A nanobody against a thioredoxin family protein from Actinomycetota

The surface covered by the nanobody lay where a helix of the target ran beside its beta strands. Nonpolar side chains formed a patch between these elements, bordered by a serine, an arginine and exposed backbone able to make hydrogen bonds. All structures described here were models, and whether a mutation strengthened, weakened or maintained binding was decided by computation, without measurement.

The target sequence was: MRITILTQASCHACDQAKLVLSRLAADYSFRVETIGLDTDEGRALAARNGVMFAPGVLIDGVMFSYGRLSEKRLRRHLSRSAVDTPGQPGPDRRRPSAAAHHNELHK

The starting nanobody sequence was: EVQLVESGGGLVQAGGSLRLSCAASGSSTSTAVMRWYRQAPGKQRELVASIDFFGITDYVDSVKGRFTISRDNAENTLYLQMNSLKPEDTAVYYCWDKGYDLGGRDYWGQGTQVTVSS

Backbone model:
């Protein structure tokens, strides 16, 4: 899962959205791509998706929200998309680290 | 597939400095949560520093003001600058990447030894 955040400088709602994403990263695995609205790509994405003010949030290229990002709404979305089972085997991991570090947060 | 390779460990006197590197391949360091962990002999592996996809950092209290986590997105490399080193910092240091899949797996480097002599 890739979350794209469209941001601009001096944007309180963008800062709040980043905090939301940072908190959810403790419970869910996703990548975040940050694209500035001062770039051609950011402007094109905003226009294509009807983002009227920052931040824009896309999930796998699909518009999720713009403006204030709701942690509750996004957490609900991530929980519906996830079939998380803690204690994943990690078959391509050569180092047996899962048993001794943090508990995987699951949903 | 993500691969993480640590380097820059070694022997240093107390009060000295080291810079650890973690070369990543198979994913971009700019889109992931990455961390440094350490494990001293006979102890559990502990978190040292974390950096997220926005560059927001966090540190365990014992290293605040002495250690700095950073990354260079052009080189796809994570760093740990360690200053004012103490014998208590002696450990194997590991690079870690959260992964991006639902229920995803963590990726670990092989570790690099840091030894701080008094």
């Amino acid at each position: 899962m890739r979350i794209t955040i469209l941001t601009q400088a001096s944007c309180h709602a963008c800062d709040q959205a980043k905090l939301v994403l940072s908190r959810l990263a403790a419970d869910y695995s996703f990548r975040v791509e940050t694209i500035g609205l001062d770039t051609d790509e950011g402007r094109a994405l905003a226009a294509r998706n009807g983002v009227m003010f920052a931040p824009g949030v896309l999930i796998d290229g699909v518009m999720f929200s713009y403006g204030r990002l709701s942690e509750k709404r996004l957490r609900r979305h991530l929980s519906r998309s996830a079939v998380d089972t803690p204690g994943q085997p990690g078959p391509d991991r050569r180092r047996p680290s899962a048993a001794a570090h943090h508990n995987e947060l699951h949903k | 597939e993500v691969q993480l390779v640590e380097s820059g460990g070694g022997l240093v006197q107390a009060g000295g400095s080291l810079r650890l590197s973690c070369a990543a391949s198979g994913s971009s360091t700019s889109t992931a949560v990455m961390r440094w962990y350490r494990q001293a002999p006979g102890k559990q592996r502990e978190l040292v520093a974390s950096i997220d996809f926005f560059g927001i950092t966090d540190y365990v209290d014992s290293v605040k003001g002495r250690f700095t986590i950073s990354r260079d997105n052009a080189e796809n490399t994570l760093y740990l600058q360690m200053n004012s080193l103490k014998p208590e910092d002696t450990a194997v240091y590991y690079c870690w990447d959260k992964g991006y899949d639902l229920g995803g797996r963590d990726y670990w480097g092989q570790g690099t030894q840091v030894t701080v002599s008094s």

Residues are numbered sequentially along each chain, without an antibody numbering scheme, and every mutation belongs to the binder. In the starting model, the binder's CDR2 placed F53 against target L21, S22, A25, F30 and V32, and F54 against target I5, K18, L21 and V32, while its D52 hydrogen bonded to target S22. In CDR1, T31 hydrogen bonded to target R31 and paired backbone to backbone with target V32. In CDR3, Y100 rested on target F30 and R31, and the backbone of D106 bonded to target R93. This design served as the first running best.

The computed verdict on F54I was reduced binding. The phenylalanine had lain against target I5, L21, V32 and K18, whereas the variant could not be placed reliably on the target. Isoleucine is also hydrophobic, but it is shorter and branches close to the backbone, so it probably could not cover the same surface as a flat ring.

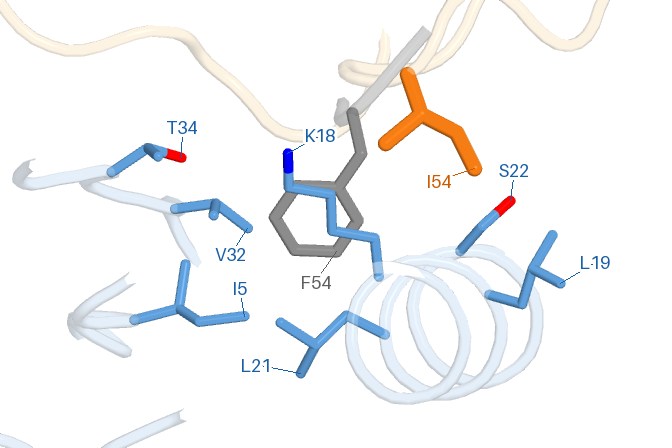
F54I is shown near target I5, K18, L21 and V32, with the old side chain in gray, the new one in orange and target residues in blue. Each close-up shows one of several predicted models, with close polar atoms joined by dashes; only those that persist from model to model count as bonds in the text.

With D52A and D106R together, predicted affinity went down. Alanine could not reproduce the side-chain hydrogen bond from D52 to target S22, and D106R put a positive charge where the binder met target R93. Either could have contributed, and the model gave no dependable arrangement in which to examine them.

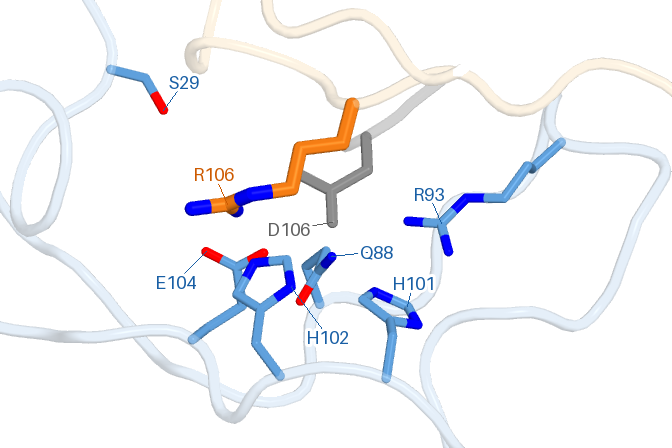
D106R is shown near target Q88, R93 and H101.

Swapped into the running best, F53Y and F54L impaired modelled binding. The two original rings had shared target L21 and V32, and their replacements found no settled position. Tyrosine may have brought a hydroxyl into nonpolar surroundings, while leucine offered less surface than phenylalanine, but these effects were not separated.

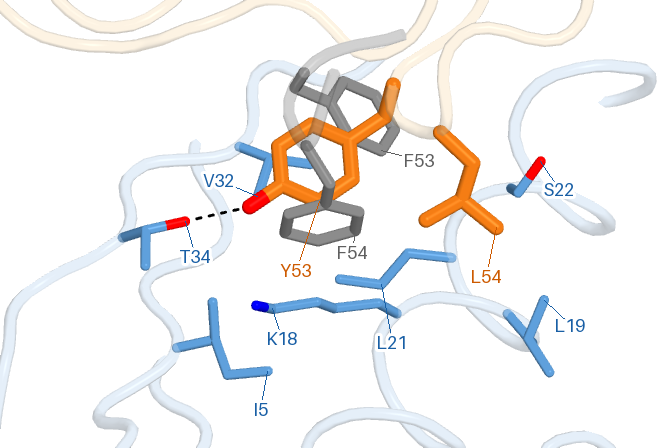
F53Y and F54L are shown near target K18, L21, S22 and V32.

When F53L with R105E was set against the running best, the predicted advantage went to the running best. F53 had spanned the target's helix and strand, whereas R105 in CDR3 had only grazed target R93. The lost ring was a plausible cause, although the charge reversal accompanied it and the variant's placement was uncertain.

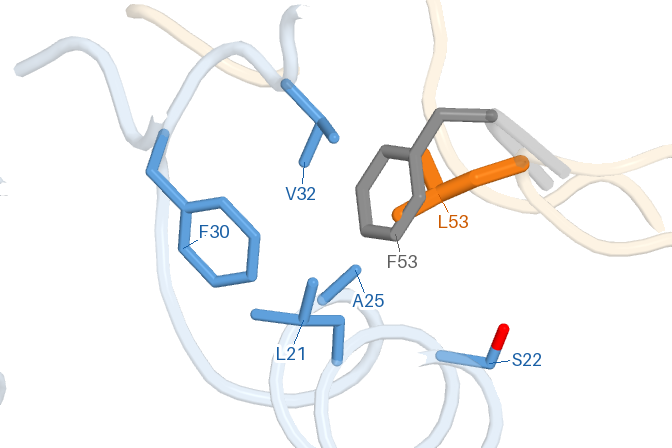
F53L is shown near target L21, S22, A25, F30 and V32.

For the CDR3 pair L102A and R105K, computed binding improved. L102 had made no lasting contact, and the alanine only brushed target M1 and V83, while the lysine gave up the arginine's marginal contact with target R93. The binder shifted, however, and the backbone of its S28 gained a hydrogen bond to target R31. Any benefit therefore seemed indirect and could not be assigned to either mutation. Both were carried forward in the new running best.

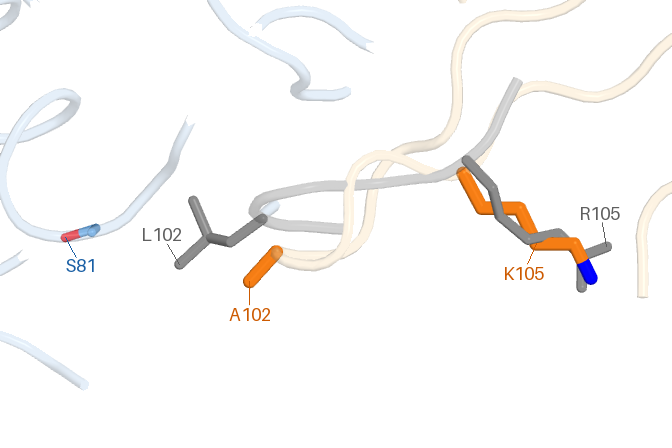
L102A and R105K are shown with target S81.

S28I and G103N rendered the binder far less potent in the prediction. S28, in CDR1, had supplied the new backbone bond to target R31, while G103, in CDR3, had no persistent contact. No reliable complex emerged. Both substitutions added bulk at small residues and might have changed the shapes of their loops.

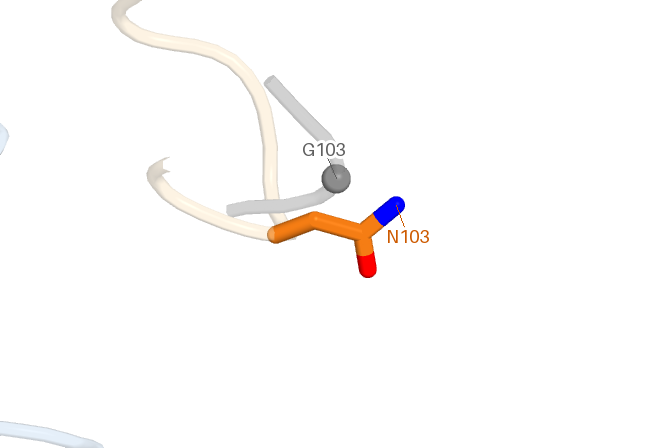
G103N is shown, with no target residue near enough to be drawn.

The modelled verdict on S28I alone was greatly reduced binding, again without a trustworthy placement. This mutation was thus sufficient for a large loss. Because the bond to target R31 came from the backbone, isoleucine did not remove the bonding group itself. More likely, its bulky, branched side chain disfavored the local geometry that presented that group.

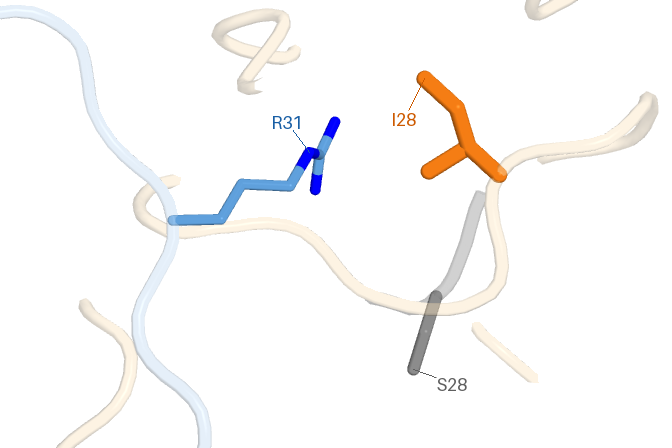
S28I is shown beside target R31.

With S28I and K98N combined, predicted affinity fell. K98, in CDR3, had hydrogen bonded to the backbone of target A25 and Y28 and lain against target S29. Asparagine is shorter and uncharged, and might not reach those groups. However, the variant's contacts could not be established, and the presence of S28I left the effect of K98N unresolved.

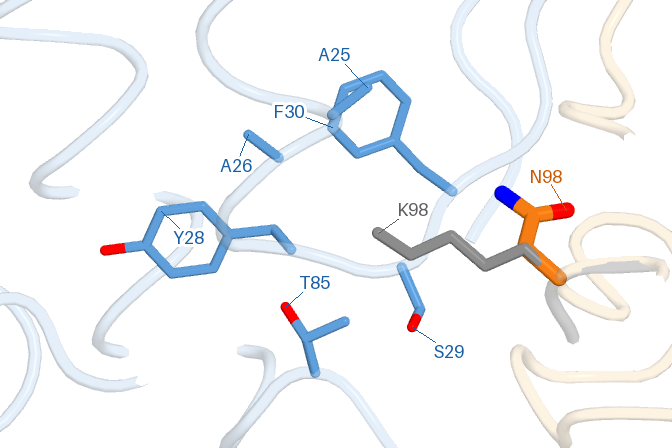
K98N is shown near target A25, Y28 and S29.

Introduced into the running best, S28I and D58K weakened computed binding. D58, in CDR2, had made no stable contact, so reversing its charge broke no identified interaction with the target. Like every variant carrying I28, this one lacked a credible binding position. The loss was smaller than with S28I alone, for reasons the contacts did not reveal.

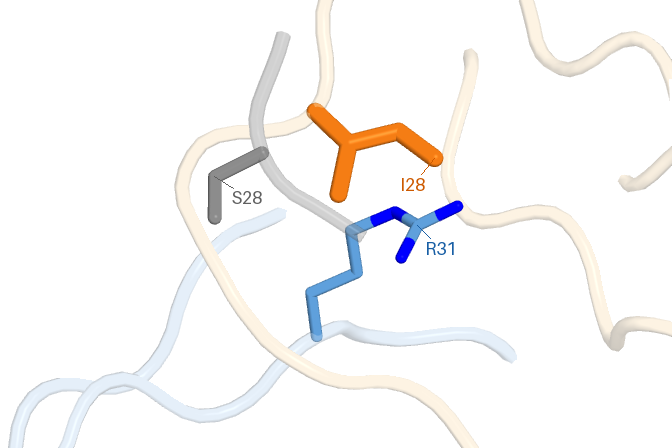
S28I is shown with target R31 nearby.

In the comparison of F53L alone with the running best, the prediction strongly favored the running best. The ring had contacted target L21, A25, F30 and V32, and with leucine the binder no longer docked convincingly. This isolated substitution suggested that hydrophobicity was insufficient at position 53, and that the breadth and shape of phenylalanine mattered.

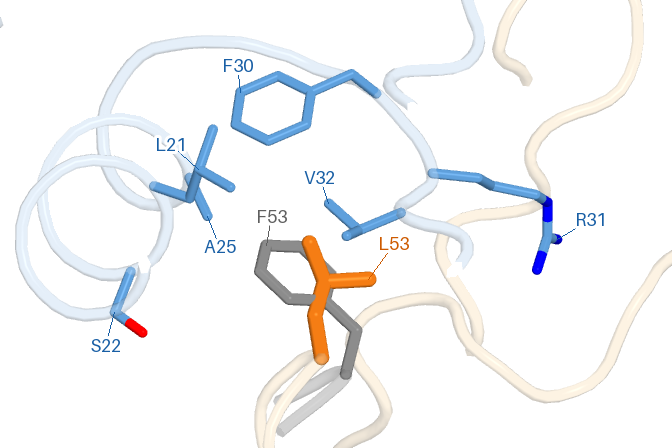
F53L is shown among target L21, A25, F30 and V32.

For T29I and K105R, the latter restoring the original arginine, modelled binding improved greatly. Neither position, in CDR1 and CDR3 respectively, held a steady contact before or after. Instead the binder moved: its A32 settled against target R31 and its D106 formed a salt bridge with target R93, while its T31 lost the hydrogen bond to target R31. The mutations may have acted through loop conformation, but their shares were unknown. This variant became the running best.

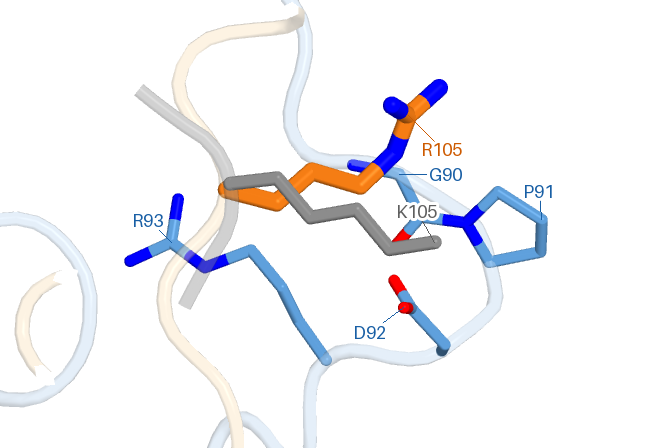
K105R is shown near target G90, P91, D92 and R93.

F53K and F54Y made the binder much less potent by computation. Both phenylalanines had covered the nonpolar patch around target L21 and V32, and the variant had no well-defined position. Burying a lysine charge or a tyrosine hydroxyl without a polar partner is costly, which offered a likely explanation without distinguishing between them.

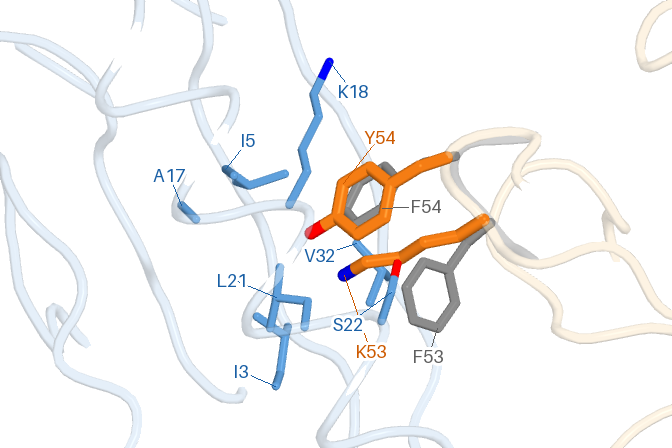
F53K and F54Y are shown near target I5, K18, L21 and V32.

The predicted verdict on R35Y was improved binding. Neither arginine nor tyrosine at this CDR1 position contacted the target consistently. The binder shifted again, and its T31 regained the hydrogen bond to target R31 while losing contact with target E33. Binder A32 and Y100 also ceased to rest on target R31. Exchanging a positive charge for an aromatic ring evidently helped the model, although this mixture of gains and losses did not explain why. R35Y was retained in the running best.

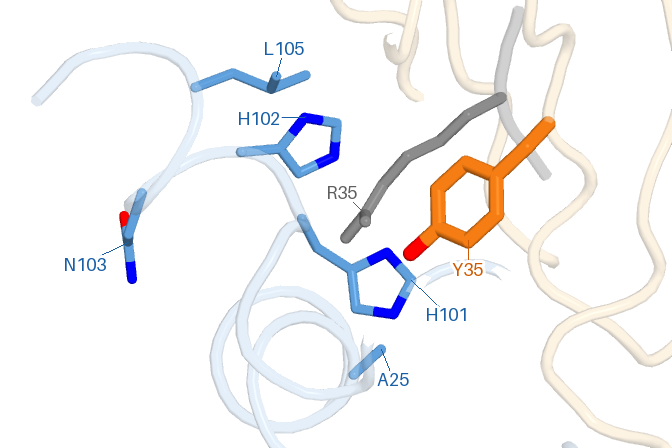
R35Y is shown near target A25, H101, H102 and N103.

With D58S and G104A, predicted affinity stayed about level. These CDR2 and CDR3 positions made no sustained contact in either form, which was consistent with their tolerating small side chains despite a shift in the binder's placement. The running best was kept.

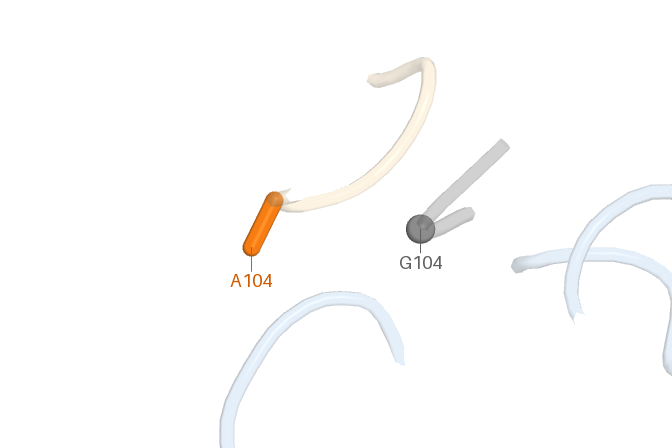
G104A is shown, with no target residue within drawing distance.

Placed in the running best, S50G and K98Y severely impaired modelled binding. S50, in CDR2, had no regular target contact, while K98 now bonded through its backbone to target S29. Glycine could have loosened the binder's structure, and tyrosine could have crowded the target loop. With no reliable complex, both explanations remained conjectures.

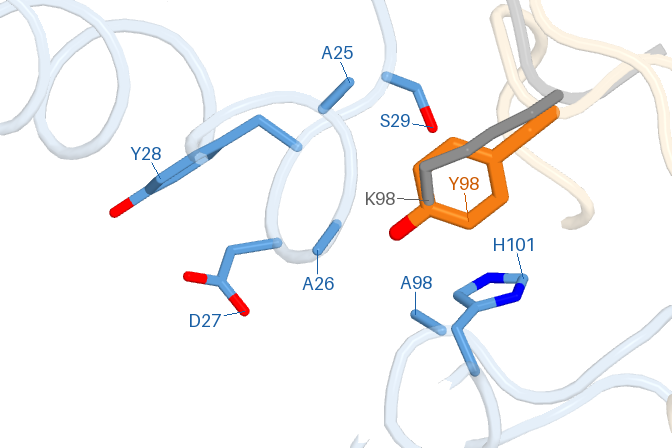
K98Y is shown near target A25, Y28 and S29.

I56Q with D58H, compared with the running best, gave an approximate tie in computed binding. Glutamine skimmed target S22 as isoleucine had, and histidine, like aspartate, made no steady contact. The binder shifted, but these peripheral CDR2 positions appeared to accept quite different chemistry. Neither mutation was carried forward.

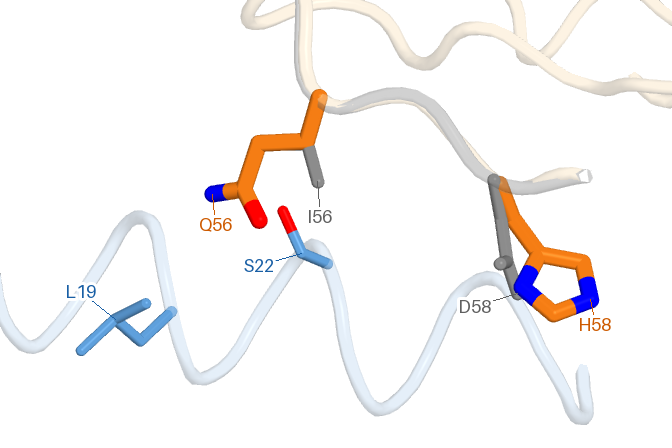
I56Q and D58H are shown with target L19 and S22.

The best design overall was the variant that introduced R35Y. It differed from the start by T29I, R35Y and L102A, had a confidently modelled interface, and was predicted to bind far better than the starting nanobody.

Its sequence was: EVQLVESGGGLVQAGGSLRLSCAASGSSISTAVMYWYRQAPGKQRELVASIDFFGITDYVDSVKGRFTISRDNAENTLYLQMNSLKPEDTAVYYCWDKGYDAGGRDYWGQGTQVTVSS

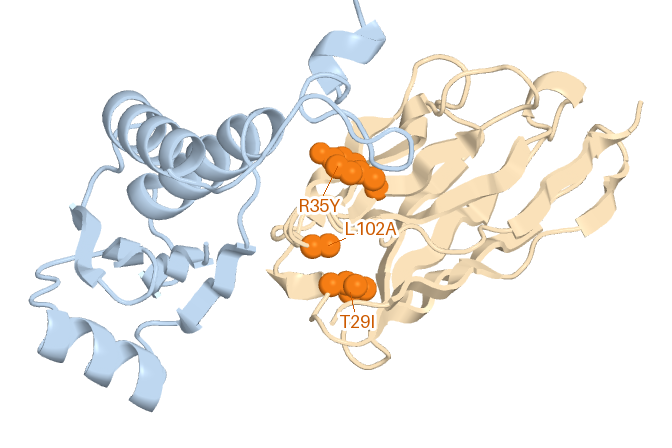
The final complex is shown with the target in pale blue, the binder in pale orange and side chains differing from the start as orange spheres.

Taken together, the predictions favored phenylalanine at both binder positions 53 and 54, covering target K18, L21, A25, F30 and V32. Polar contacts surrounded this core in the final model. Binder D52 bonded to target S22, the backbones of binder S28 and K98 bonded to target R31 and S29 respectively, and binder T31 engaged target R31 and V32. Binder D97 formed a salt bridge with target R31, and framework W108 rested on target R95, although these two binder positions and T31 were never varied.

The predictions argued against aliphatic replacements for either phenylalanine and against isoleucine in place of the small serine at position 28. Polar replacements at 53 and 54, and changes to D52 or K98, also fared poorly, though only in combinations. Positions 56, 58 and 104 tolerated the paired changes tried. The favored binder kept its aromatic core and polar rim, together with I29, Y35 and A102, which arrived with little or no direct contact and may have helped by adjusting how the loops met the target.